The target is cytochrome b5.

Target sequence: MGKKEESENQVKYYRLEEIQQHNSYKSTWLIIHNKIYDVTKFLEEHPGGEEVLGEQAGGDATESFEDVGHSTDAREMTSTYLIGELHPVSIILCLFN

Starting minibinder sequence: SEKLVKKLKKAFAKYNPELGRAFDRAVKRGEPPEEVAMSIVESDPDGAKAVRELAEEMAKESQ

Here is the predicted structure of the unmutated complex.
Amino acid sequence: MGKKEESENQVKYYRLEEIQQHNSYKSTWLIIHNKIYDVTKFLEEHPGGEEVLGEQAGGDATESFEDVGHSTDAREMTSTYLIGELHPVSIILCLFN
Amino acid sequence: SEKLVKKLKKAFAKYNPELGRAFDRAVKRGEPPEEVAMSIVESDPDGAKAVRELAEEMAKESQ
Repeated sequence: MGKKEESENQVKYYRLEEIQQHNSYKSTWLIIHNKIYDVTKFLEEHPGGEEVLGEQAGGDATESFEDVGHSTDAREMTSTYLIGELHPVSIILCLFN
Repeated sequence: SEKLVKKLKKAFAKYNPELGRAFDRAVKRGEPPEEVAMSIVESDPDGAKAVRELAEEMAKESQ
């Protein structure tokens, strides 16, 4: 019974190329404020507002997330489904595009 | 975006003055700022931290 390495505060960085592959209902990742969320299960279980976020699957959903507001569901999504952060190289790509 | 280039120079200089100077010199030589910034981020942890902080600051300014 060993400790999991990711439970020891390691931050995992993802590049845009990998994130963009998660663009379907079977696997939906979102970039929100440069953090990466796997919301596949969340969207199945929370129909309100999810169509707007689902349209951003594999991409940057920051504006759509701000539009749906700071609901209890939004706070649950950001506290529960975080899987990592956007790699700084990909941040630069986003800033220049 | 001249404004973004200035923000990047400032961000790099905050974490490591030599990175700020290296960025500035390369851009003044005509190198594309996007490519210079990416190279710095890939080669220096201070560069990576600078870019992450800049992105967070810009996100707050948009609110």

Every structure and binding effect described here is predicted by computation rather than measured.

The first trial makes two substitutions in the binder's third helix, E34D and A37E, and the result is a large predicted loss. In the starting design, E34 rests against the target's F96 and A37 against its I92. The variant cannot be placed reliably on the target. Forcing a charged glutamate against nonpolar I92 is a plausible cause, though the two substitutions are not tested separately.

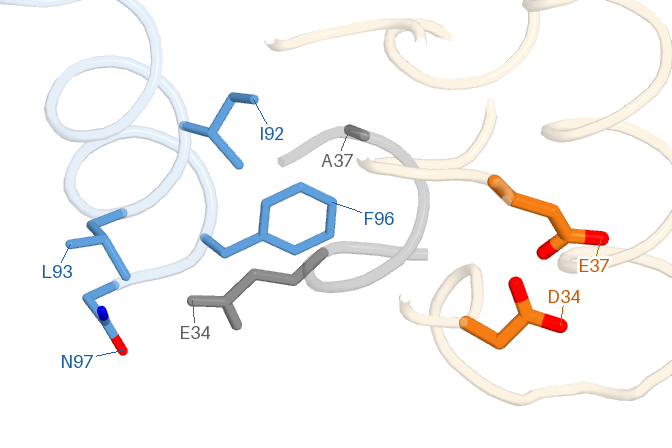
E34D and A37E overlaid on the earlier pose, with old side chains in gray, new ones in orange, and target residues including I92 and F96 in blue. The close-ups each come from a single predicted structure, whose polar contacts are dashed; some don't hold up in repeat predictions, and the text doesn't count them.

Next come L4M in helix 1, E42K in helix 3, and A48G and A55G in helix 4. Computed binding goes down. Positions 4 and 42 keep their partners, but G48 only grazes the target's P88, where alanine sat snugly. G55 trades contact with the target's I91 for a backbone hydrogen bond to its N34, and the binder's L54 reaches the target's L95. Lost packing and the flexibility of two glycines in one helix may outweigh these additions.

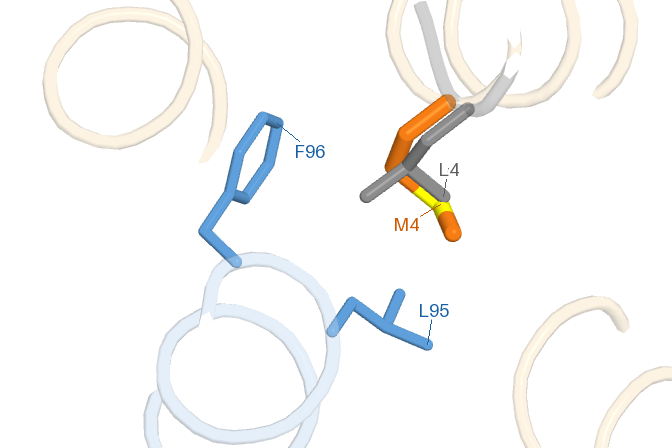
L4M beside the target's L95 and F96.

Combining E34N, A48L, R52K and A55V leaves predicted binding essentially unchanged. Lysine preserves arginine's hydrogen bond to the target's Y13 and salt bridge to its E85, and the larger L48 also reaches Y13. However, position 52 lets go of the target's P88, and the binder's V41 and V51 lose some packing. The effects may cancel, and the starting design stays.

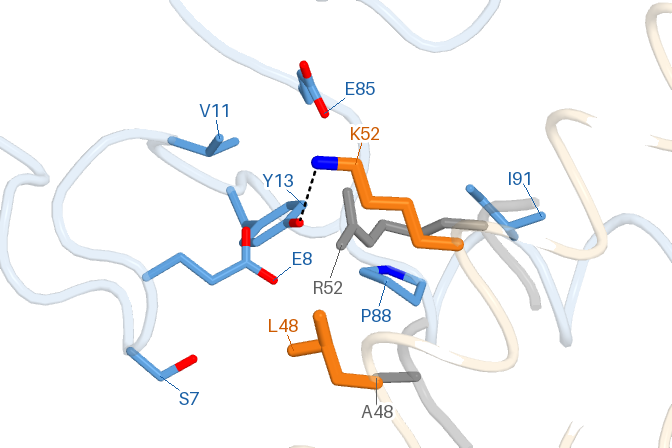
R52K and A48L among target residues including Y13, E85 and P88.

The set P33I, V41N, E42L and R52I is strongly disfavored by the calculation. No dependable complex emerges, so the clues lie in the old contacts. V41 nestles among the target's P88, V89 and I92, a greasy setting for a polar asparagine. Isoleucine also cannot reproduce the hydrogen bond or salt bridge of R52.

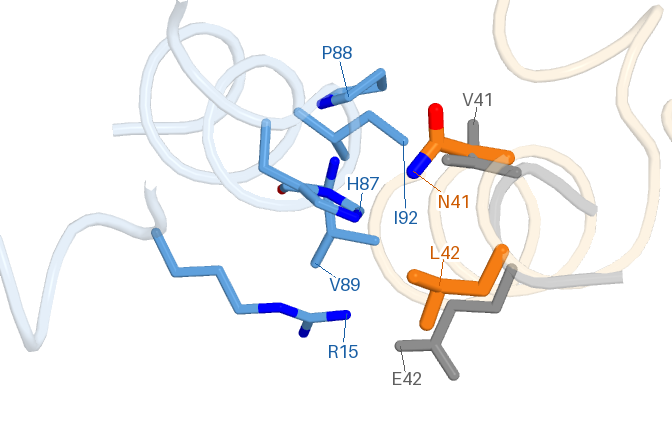
V41N and E42L overlaid on the earlier pose, near the target's P88, V89 and I92.

With E34W, V51L, R52K and A55G, computed binding drops sharply, and the binder's placement is uncertain. V51 normally fits against the target's P88, I91 and I92. A differently branched side chain there, or a bulky tryptophan beside the target's F96, could upset the fit. R52K is a weaker suspect, having appeared in a tolerated combination.

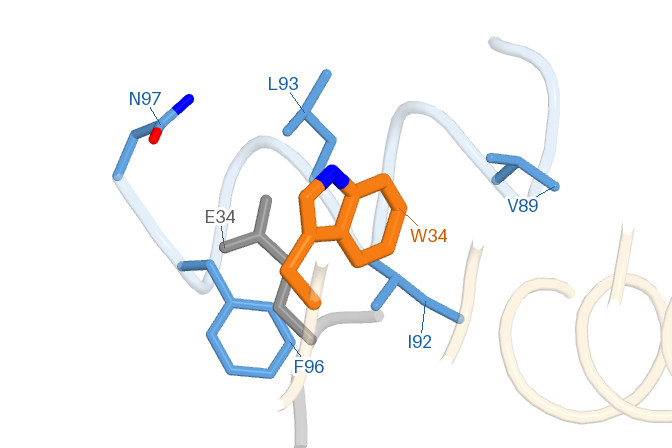
E34W with target residues including I92, L93 and F96.

The next trial combines E34I, V41F, V51R and A55T, which together are predicted to be very damaging. Again there is no trustworthy arrangement to inspect. Both original valines touch the target's P88 and I92, so an aromatic ring and a long, charged arginine may be more than that surface can accommodate.

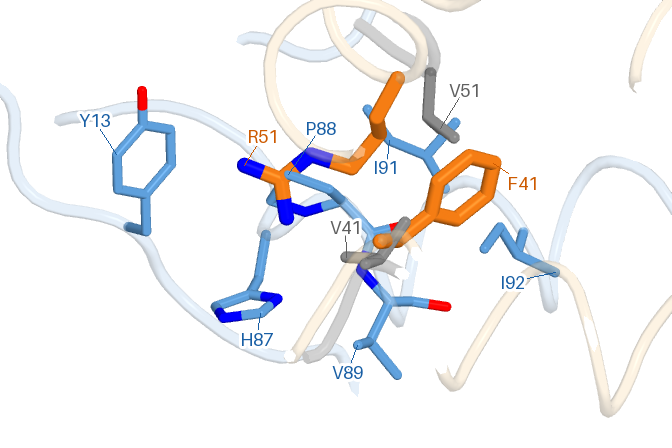
V51R and V41F overlaid on the earlier pose, around the target's P88, I91 and I92.

A single substitution late in helix 4, A59D, brings a predicted gain. Alanine hardly reaches the target's H33, whereas aspartate lies against it and forms a hydrogen bond. The binder's terminal Q63 now hydrogen-bonds to H33 too. Giving this loop histidine polar partners is the likely benefit, and the variant becomes the running best.

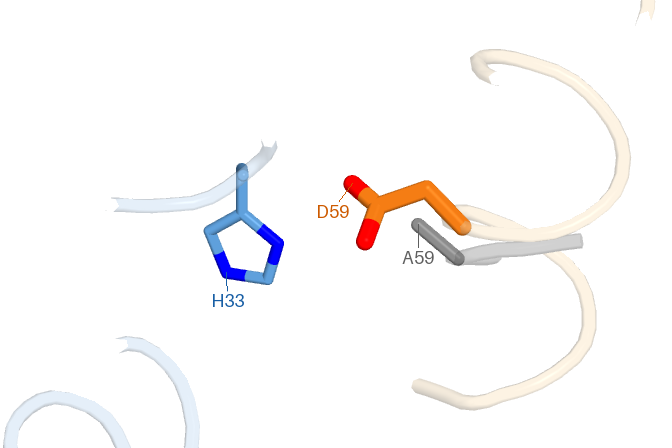
A59D next to the target's H33.

Building on that design with E34L and D59E reduces predicted binding. Leucine extends position 34's contacts from the target's F96 to its I92 and L93. E59 still bonds to the target's H33, but the bond from Q63 disappears. The longer acid may disturb that arrangement, or leucine may be a liability despite its extra packing.

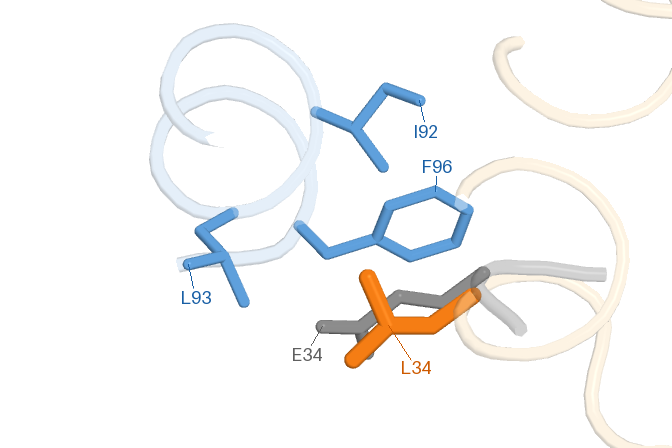
E34L facing the target's I92, L93 and F96.

Pairing E34K with M38I in helix 3 sends computed binding up. K34 touches the target's F96 as glutamate did. I38 keeps the target's V89 and I92 but gives up L93, and a salt bridge between the binder's E42 and the target's R15 is lost. These contacts do not explain the improvement. Both substitutions join A59D in the running best.

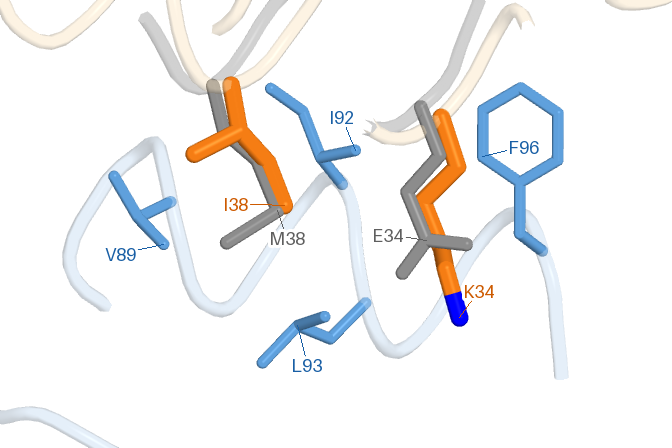
M38I and E34K alongside the target's V89, I92, L93 and F96.

In helix 1, L8M is predicted to be tolerated, with no clear change either way. Methionine leans on the target's F96 just as leucine does, suggesting that either nonpolar side chain can cover the ring. The running best keeps L8.

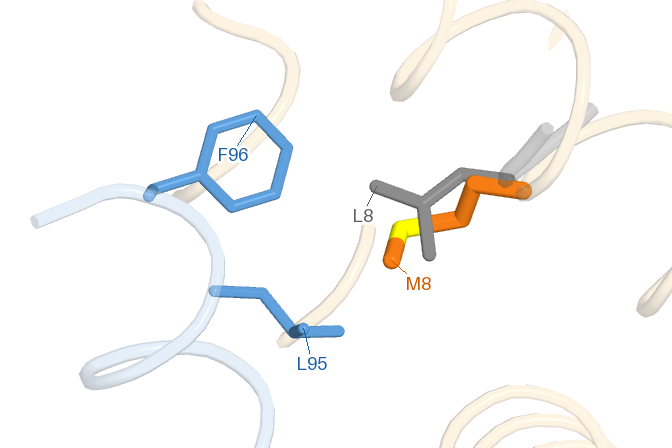
L8M near the target's L95 and F96.

When L8M is accompanied by K34M, the outcome is a predicted loss. Since L8M alone is neutral, K34M is the likely cause. M34 adds contact with the target's L93, while the binder's V41 loses the target's V89. Extra packing at one end of helix 3 may come at the expense of the fit farther along.

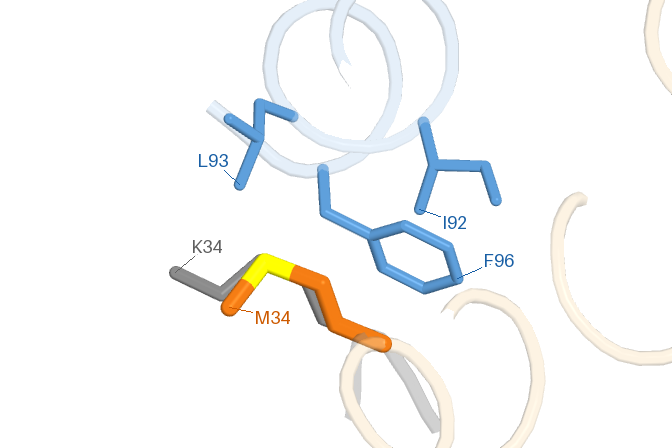
K34M beside the target's I92, L93 and F96.

The combination L4I, K34L, L54V and M58I is disfavored by the calculation. I4 keeps its partners, L34 spreads onto the target's I92 and L93, and the binder's V5 picks up the target's F96. Meanwhile, I58 only brushes the target's L95, V41 loses the target's V89, and R52 slips off its P88. Once more, broader contact at position 34 comes with losses elsewhere, although any of the four substitutions could contribute.

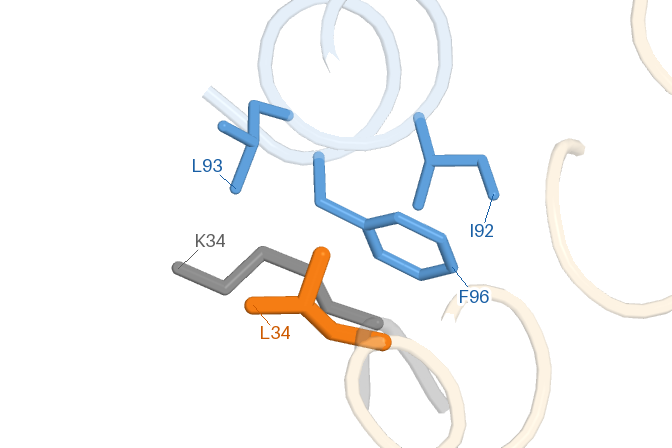
K34L with the target's I92, L93 and F96.

Next, S39R, D44S, V51I and A55G go in together, and predicted binding is improved. Positions 39 and 44 have no lasting contact with the target before or after. I51 brings a slightly larger side chain to the same target residues, P88, I91 and I92. G55 gives up I91 for a backbone hydrogen bond to the target's N34, and L54 gains the target's L95.

Removing alanine's methyl group may let helix 4 settle closer. Yet A55G also appears in two disfavored combinations, so it does not guarantee a predicted gain. All four substitutions enter the running best.

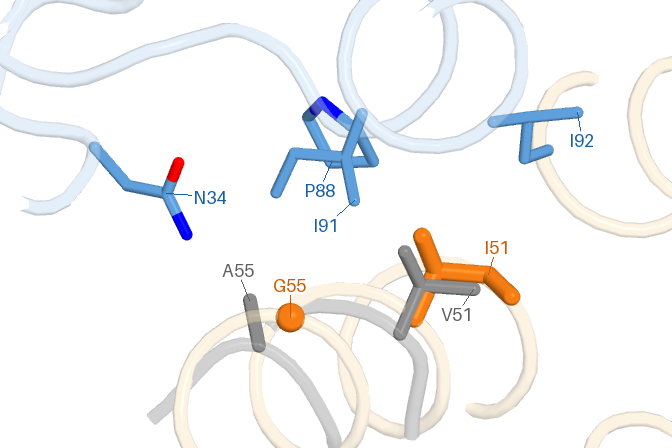
V51I and A55G with the target's N34, P88, I91 and I92.

Making E42Q together with the reversal G55A lowers computed binding. Position 42 only skims the target's R15 and V89 in either form. Alanine recovers contact with the target's I91, but the backbone bond to its N34 goes, as does L54's contact with its L95. This supports a role for glycine, though E42Q cannot be excluded.

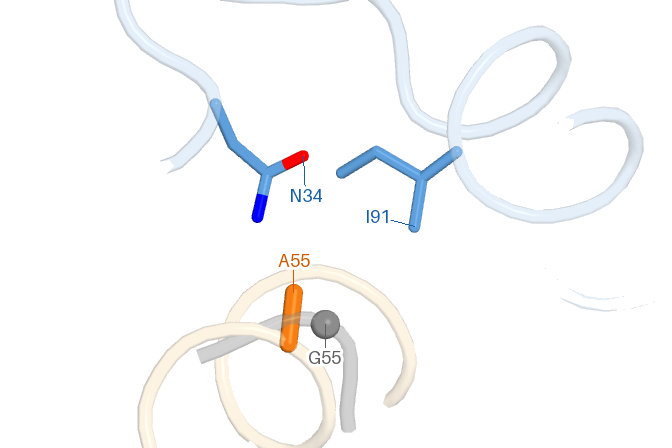
G55A near the target's N34 and I91.

On its own, R52T is predicted to be damaging. In the running best, arginine lies against the target's Y13 and P88, while threonine makes only glancing contacts. The binder also loses L54's packing against the target's L95 and Q63's bond to its H33. Arginine's reach seems to help seat the whole helix.

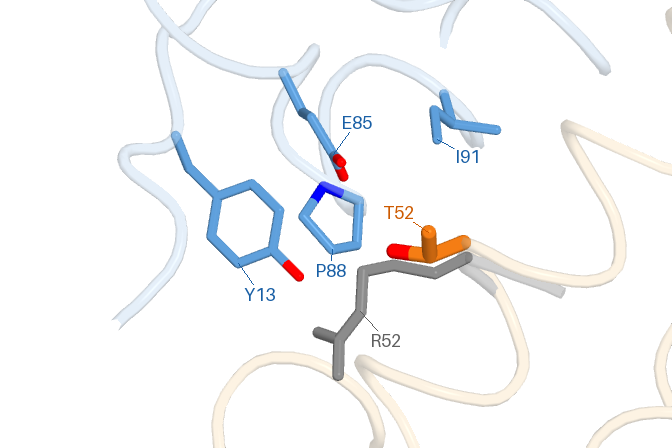
R52T among the target's Y13, E85, P88 and I91.

After E56L and D59S in helix 4, predicted binding is about the same. Position 56 remains at the fringe of the interface. Serine keeps a hydrogen bond to the target's H33, although packing there and Q63's contacts are lost. A small hydrogen-bonding side chain may suffice at 59, unless L56 is compensating. Neither substitution is carried forward.

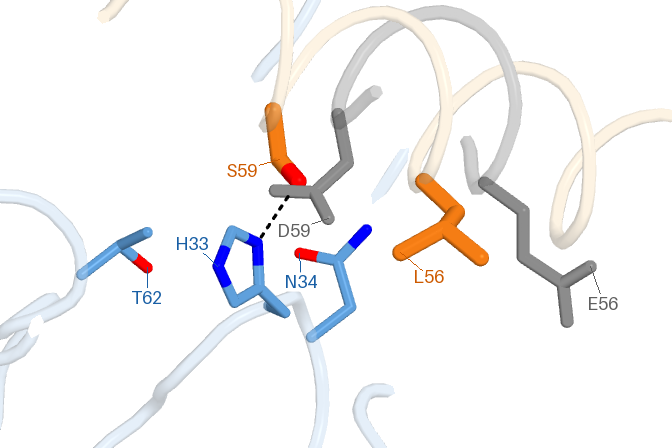
D59S and E56L with the target's H33, N34 and T62.

The substitution L54W produces a large predicted loss. Tryptophan still touches the target's L95, but the binder's M58 no longer does. The hydrogen bonds from G55 to the target's N34 and from Q63 to its H33 vanish as well. The bulky ring probably props helix 4 away from the surface.

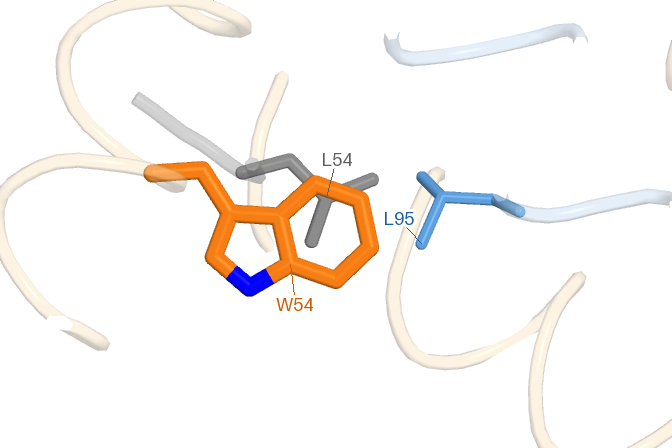
L54W beside the target's L95.

The best design overall carries E34K, M38I, S39R, D44S, V51I, A55G and A59D. Its predicted binding is greatly improved over the start, and its interface is modelled with confidence.

Final sequence: SEKLVKKLKKAFAKYNPELGRAFDRAVKRGEPPKEVAIRIVESSPDGAKAIRELGEEMDKESQ

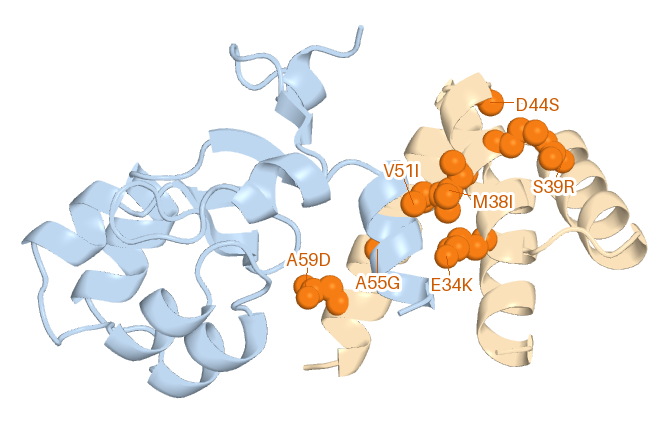
The final complex, with the target in pale blue, the binder in pale orange, and side chains that differ from the start as orange spheres.

For this target, the predictions favor a binder that covers the nonpolar helix from P88 to F96 with moderately sized side chains. The binder's A37, I38, V41 and I51 gather around the target's I92. Its L4, L54 and M58 cover the target's L95, while L4, L8, P33 and K34 surround the target's F96. Beside that patch, the calculation favors a long side chain at 52 against the target's Y13, a short hydrogen-bonding one at 59 for its H33 and, in the final setting, glycine at 55 with its backbone bonded to the target's N34.

The clearest things to avoid are tryptophan at 54 and threonine at 52. Evidence from combined substitutions also argues against charged or polar residues at 37, 41 and 51, and against large hydrophobic ones at 34. Added contact at one position is worth little in these predictions if the rest of the helix loses its fit.